Q: What is the target?

A: It is a bacterial iron-only hydrogenase system regulator, or possibly one domain of it, and the binder is a nanobody. All structures and binding effects here are computed rather than measured.

Q: The target sequence is: MEQDEMDSRVAVASIIVEEPDSVAELNDILHEYRDHIIGRMGLPYRERDIFIISVAMDGPQSVISAMTGKIGQLAGVSAKTAYSNV

The starting nanobody is: ELQLVESGGGLVQAGGSLTVSCAASGRLDYIWFLGWSRQAPGKERELVAGIYAKGRTLYADTVKGRFTISRDNAKNTLYLQMNSLKPEDTAMYYCAAIMNNPFYEVEYYWGQGTQVTVSG

Structure prediction before any mutation:
Amino acid sequence: MEQDEMDSRVAVASIIVEEPDSVAELNDILHEYRDHIIGRMGLPYRERDIFIISVAMDGPQSVISAMTGKIGQLAGVSAKTAYSNV
Amino acid sequence: ELQLVESGGGLVQAGGSLTVSCAASGRLDYIWFLGWSRQAPGKERELVAGIYAKGRTLYADTVKGRFTISRDNAKNTLYLQMNSLKPEDTAMYYCAAIMNNPFYEVEYYWGQGTQVTVSG
């Protein structure tokens, strides 16, 4: 078995929110993927008018990529993901 | 705990003006964005106008030039001056805040709302 059982990855999605209109849909996406979220942190960085969010995840890379892809398409929201090494 | 209490709604004729107010109390230091959302019957809630913590404002395209947001930091009160009102502005208007919750999750908070009805 190549890596199918270990195809699950641990990742941290780093999210920057600049547009308040996108927060409701962002939360809907995070709720959709909640079974793969092991922890999250959000900080309003008021000095620069951004909201900083880190989301720790465990799941198939396809699931993690789907979530971050949806989030990255939101107006005024950017996302980058760091994966654990296998 | 954050509390948001709206007031000032009512019935107004098309072309008229109205000011709604929002008194805020509680975890004010964590608010990223404070503003107004509205929801008409059968429609989704939409952000209308707001202020970031450092004072930059944001307006929905549908209200630009007609609505003005302001705040009184001494009273912790947010105001929305609505001019040139149209029947399509009829909605429940909610004061809304975006901040982290005690579990560090980003959330919207809003109050009970104040009804604005534009006739004619």

Where do they meet?

A: The target offers a helical patch around Pro20 and Val23, strands carrying Gly42, Asp49 and Phe51, and a loop with Arg46 and Glu47. Numbering is sequential along each chain, not by an antibody scheme. Each variant alters the binder, starting from the best design so far.

Q: Leu58 in CDR2 grazes target Glu19. Should Leu58Gln bind worse than the start?

A: No, it is predicted to bind about the same, so leucine stays. Glutamine hydrogen-bonds to Glu19, but perhaps only trades away similar bonds to water.

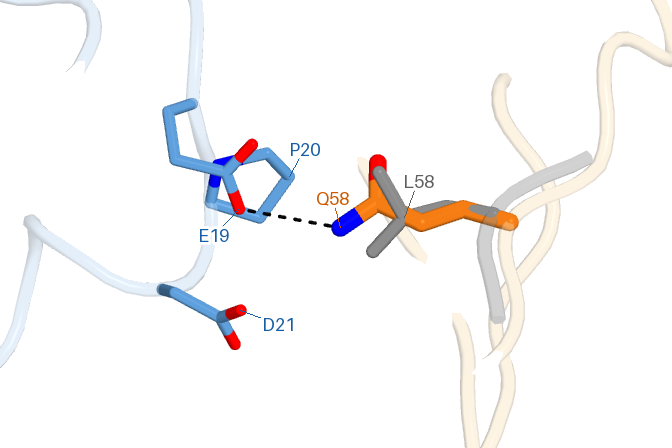
Leu58Gln, with the old side chain gray, the new one orange, and target Glu19, Pro20 and Asp21 blue. Throughout, dashed lines are the polar contacts of just the one model drawn; a bond that most other predictions lack is treated as absent in the text.

Q: Trp32 in CDR1 nestles among target residues including Pro20, Pro44 and Phe51, and hydrogen-bonds to the backbones of Asp49 and Ile50. What's the verdict on Trp32Lys?

A: Unfavourable, with far weaker predicted binding, so it is dropped. No reliable pose emerges. A flexible, charged chain probably cannot replace a broad ring in these largely nonpolar surroundings.

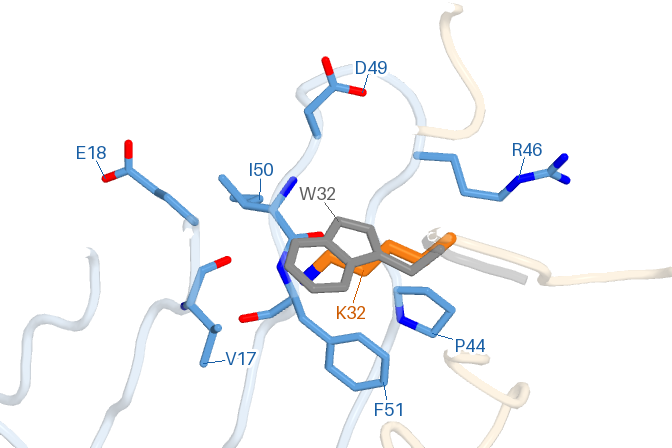
Trp32Lys among target Pro44, Asp49, Ile50 and Phe51.

Q: Tyr108 in CDR3 rests on target Val23 and Ala24 and hydrogen-bonds to the Pro20 backbone. How would Tyr108Leu fare?

A: Likely better, and it becomes the best design so far. Leucine keeps the packing but loses the hydrogen bond, and binder Trp32 loses its bond to target Asp49. The contacts don't explain the gain, though leucine may suit this small hydrophobic patch.

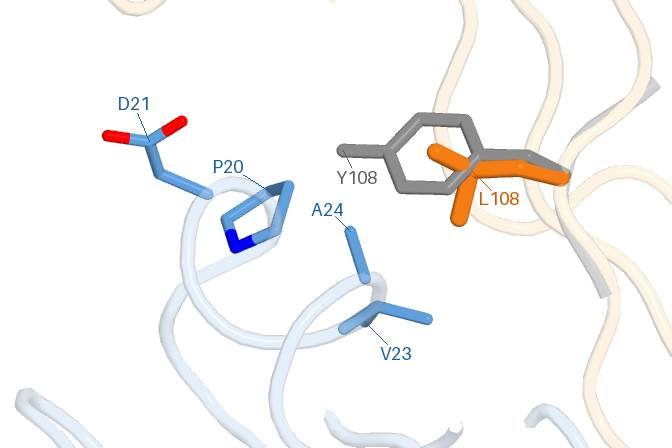
Tyr108Leu beside target Pro20, Val23 and Ala24.

Q: The Ile31 backbone hydrogen-bonds to target Arg46, Lys54 touches that arginine and forms a salt bridge with target Glu47, and Met99 in CDR3 grazes target Phe51. Would Ile31Trp, Lys54His and Met99Leu together compromise the hold?

A: Unlikely; the predicted hold is about the same, and none is kept. Trp31 retains the backbone bond, His54 lies against target Asp49, and Leu99 remains peripheral. Binder Asp29 and Val106 lose backbone bonds. Individual effects could be small or could cancel.

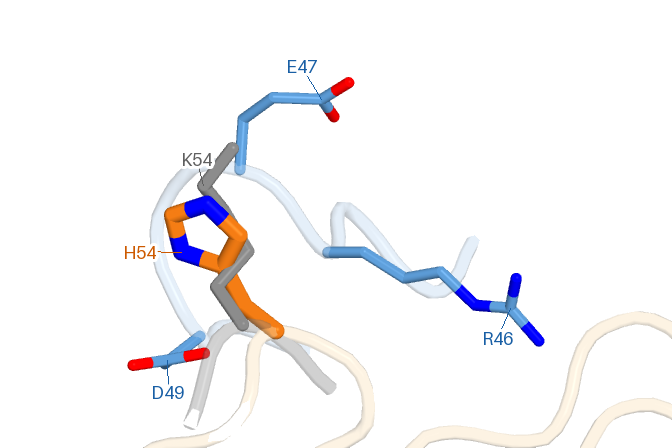
Lys54His near target Arg46, Glu47 and Asp49.

Q: Tyr104 in CDR3 pairs backbone to backbone with target Gly42. How does Tyr104Ile affect the favourability of binding?

A: It is predicted to go down, so the variant is set aside. Isoleucine only skims target Arg40 and Gly42, and both it and binder Asn100 lack the earlier bonds to Gly42. Branching so near the backbone may disturb the pairing.

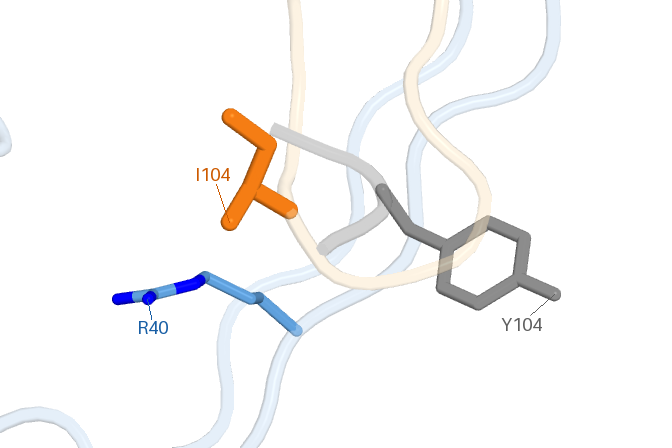
Tyr104Ile beside target Arg40.

Q: In CDR2, Tyr52 contacts target Pro20 and Asp49 and hydrogen-bonds to the Glu18 backbone, while binder Arg56 forms a salt bridge with Asp49. Should Tyr52His and Arg56His, with Met99Trp at the periphery, bind worse?

A: Yes, far worse by prediction, and all are discarded. The binder cannot be placed reliably. Losing the salt bridge is a plausible cause, but the three effects cannot be separated.

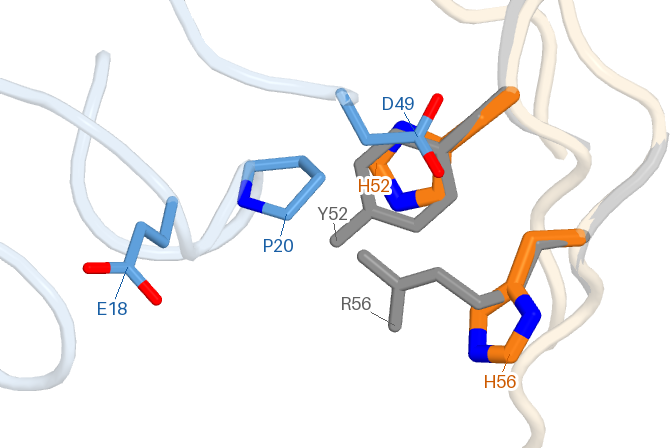
Tyr52His and Arg56His near target Glu18, Pro20 and Asp49.

Q: Asn100 in CDR3 hydrogen-bonds to the target's Gly42 backbone. What's the verdict on Asn100His with Tyr52Phe and Arg56Tyr at those same CDR2 positions?

A: Unfavourable: computed binding is far weaker, and none carries forward. The pose is uncertain. Three polar contacts are put at risk together, and any of them might matter.

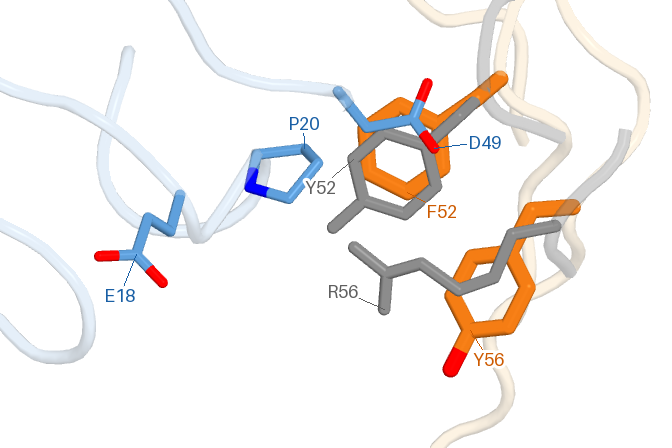
Tyr52Phe and Arg56Tyr near target Glu18, Pro20 and Asp49.

Q: Lys54 in CDR2 lies against target Arg46 and pairs with Glu47. How would Lys54Ser fare?

A: Likely on par with the best design so far, so lysine stays. Serine hydrogen-bonds to target Asp49 instead, suggesting that this salt bridge is replaceable.

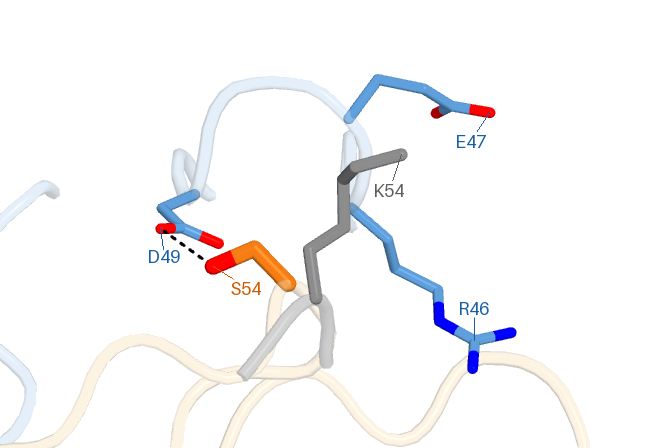
Lys54Ser near target Arg46, Glu47 and Asp49.

Q: Would Arg56Lys, at the salt bridge to target Asp49, compromise the hold?

A: Yes, the predicted hold weakens, and arginine is retained. Lysine hardly reaches Asp49. Positive charge alone seems insufficient, and arginine's longer reach and forked tip probably matter.

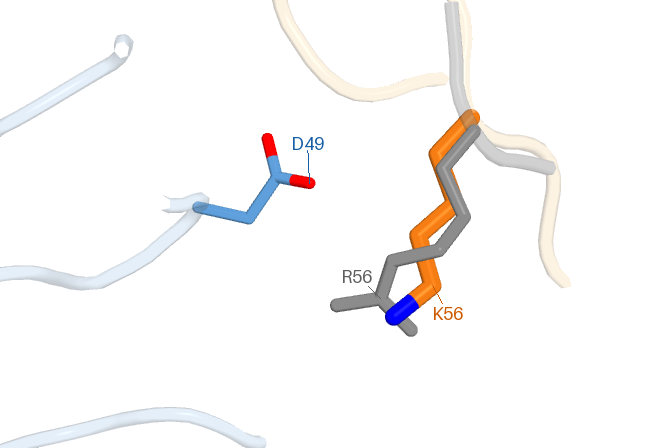
Arg56Lys beside target Asp49.

Q: Returning to Tyr104 and its backbone pairing with target Gly42, how does Tyr104Asn affect the favourability of binding?

A: It is predicted to go up, and the substitution is kept. The pairing survives, so the contacts don't explain the gain. The ring appears unnecessary, and asparagine may accommodate this backbone shape better than isoleucine does.

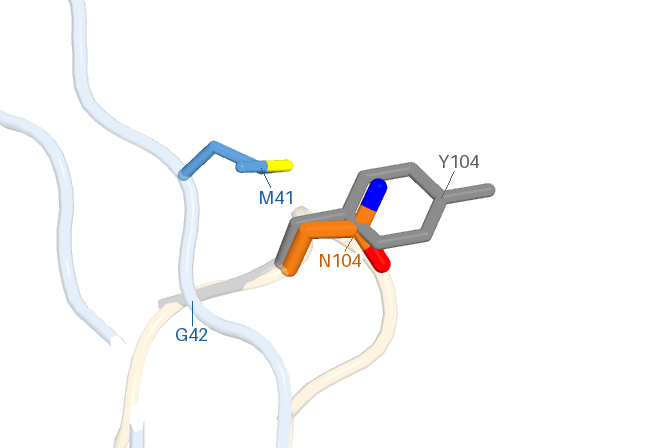
Tyr104Asn beside target Met41 and Gly42.

Q: Tyr30 in CDR1 only brushes target Pro44 and Arg46. Should Tyr30Asp bind worse?

A: No, it is expected to bind better, and it carries forward. Asp30 makes a backbone hydrogen bond to Arg46, although binder Trp32 loses touch with target Val17. A smaller, polar residue may sit more comfortably beside the arginine.

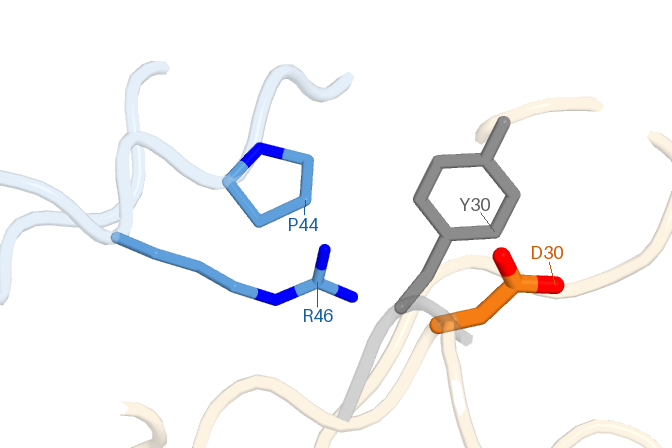
Tyr30Asp near target Pro44 and Arg46.

Q: Trp32 still sits among target Pro20, Pro44 and Phe51, bonded to the Ile50 backbone. What's the verdict on Trp32Ser?

A: Unfavourable, with far weaker modelled binding, so tryptophan stays. There is no dependable pose, and serine is presumably much too small to fill the space.

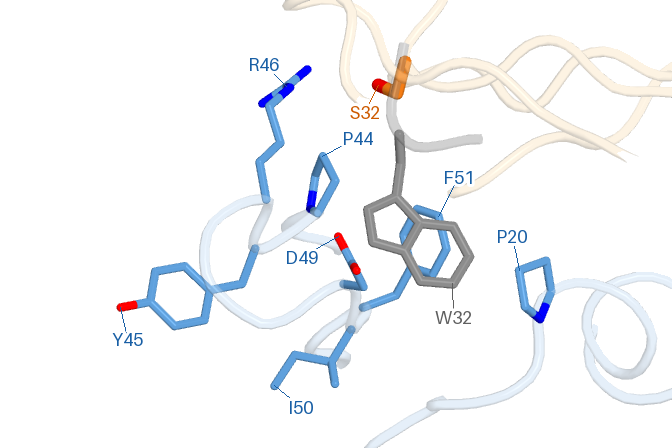
Trp32Ser among target Pro20, Pro44, Ile50 and Phe51.

Q: Asp30 has that backbone bond to target Arg46. How would the binder fare with Asp30Gln?

A: Likely about the same, so aspartate remains. Glutamine only grazes Arg46, and binder Ile31 loses its bond there. The earlier gain may therefore owe more to removing tyrosine than to adding a charge or a bond.

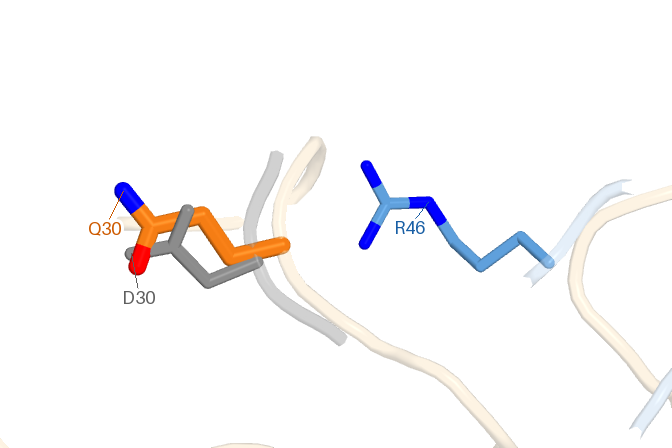
Asp30Gln beside target Arg46.

Q: Would Trp32Val, replacing the ring among target Pro20, Pro44 and Phe51, compromise the hold?

A: Yes, the predicted loss is large, and it is rejected. Again no pose is convincing. Hydrophobicity alone apparently cannot replace tryptophan's size, flat face and hydrogen-bond donor.

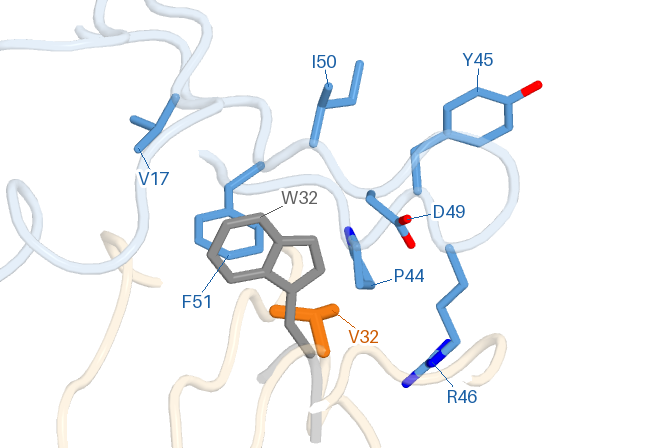
Trp32Val among target Val17, Pro44, Ile50 and Phe51.

Q: Val106 in CDR3 contacts target Phe51 and Ile53, with a backbone bond to Asn27. Binder Tyr52 still bonds to target Glu18, and Met99 grazes target Phe51. How do Tyr52Phe, Met99Lys and Val106Ile together affect the favourability of binding?

A: It is predicted to rise, and all three are kept. Ile106 adds contact with target Val23, Phe52 keeps its packing without the hydrogen bond, and Lys99 stays peripheral. Binder Asp30 gains a salt bridge to target Arg46, while it and Asp29 lose their backbone bonds there. Fuller packing may help, but no substitution can be credited alone. Since Phe52 is tolerated here, the earlier loss alongside it more likely involves Arg56Tyr or Asn100His.

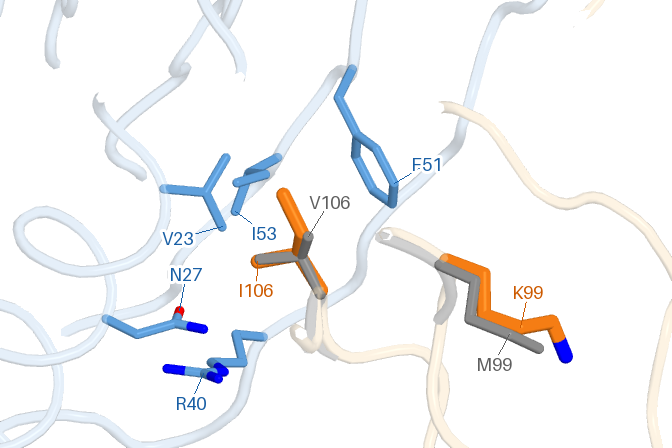
Val106Ile and Met99Lys near target Val23, Asn27, Phe51 and Ile53.

Q: Ile31 bonds through its backbone to target Arg46, Phe33 in CDR1 rests on target Pro20, and Arg56 pairs with target Asp49. Should Ile31Met, Phe33Gly and Arg56Gln together bind worse?

A: Yes, predicted binding is far worse, and none is adopted. Without a trustworthy pose the cause is uncertain, but removing both a packing ring and the salt bridge is a reasonable suspect.

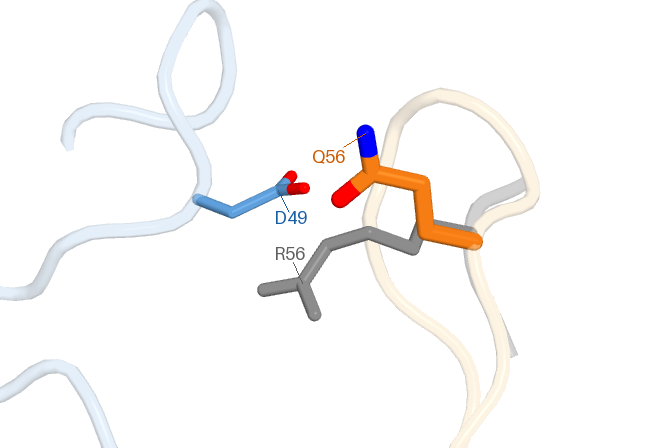
Arg56Gln beside target Asp49.

Q: Ile98 in CDR3 sits against target Pro20, Val23 and Phe51. What's the verdict on Ile98Tyr?

A: Unfavourable, with far weaker computed binding, so isoleucine stays. Tyrosine loses Phe51, binder Asn104 shifts its bonding from target Gly42 to Arg40, and binder Leu108 leaves target Ala24. The bulky ring probably displaces CDR3.

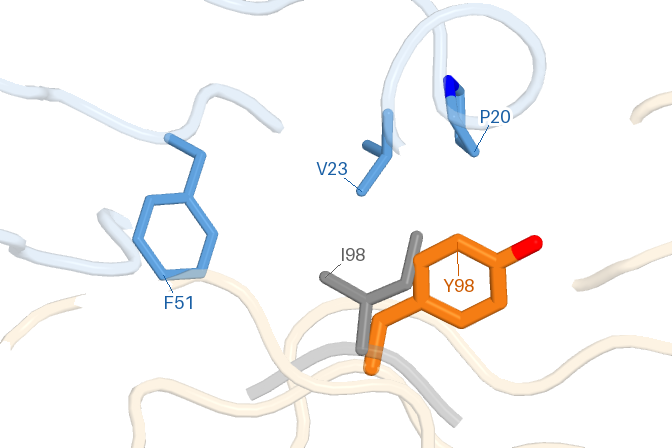
Ile98Tyr near target Pro20, Val23 and Phe51.

Q: Which design is best overall?

A: The one carrying Tyr30Asp, Tyr52Phe, Met99Lys, Tyr104Asn, Val106Ile and Tyr108Leu. It is predicted to bind far better than the start, with a confidently modelled interface.

Its sequence is: ELQLVESGGGLVQAGGSLTVSCAASGRLDDIWFLGWSRQAPGKERELVAGIFAKGRTLYADTVKGRFTISRDNAKNTLYLQMNSLKPEDTAMYYCAAIKNNPFNEIELYWGQGTQVTVSG

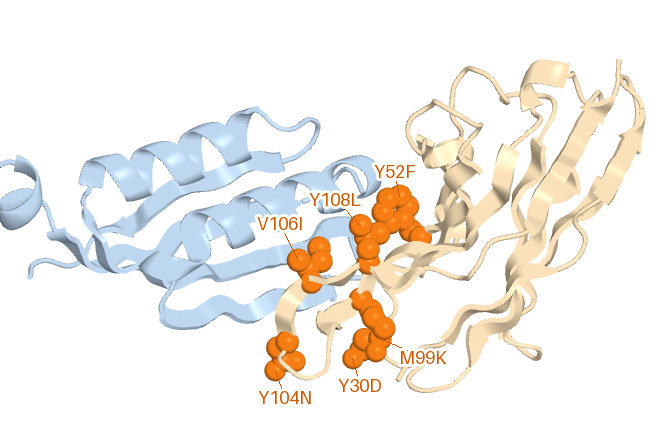
The whole final complex, with the target pale blue, the binder pale orange and side chains that differ from the start as orange spheres.

Q: What does this target want from a binder?

A: The predictions favour tryptophan at binder position 32, among target Pro20, Pro44 and Phe51, and arginine at 56, reaching target Asp49. They favour aliphatic side chains at 98, 106 and 108 over the hydrophobic surface around target Val23. Asparagine suits 104, preserving the backbone pairing with target Gly42, and aspartate or glutamine suits 30. Binder positions 54 and 58 appear more forgiving, as do 31 and 99, though those two change only in combinations. The predictions argue against replacing Trp32, shortening Arg56, putting isoleucine at 104 or crowding position 98 with a large ring.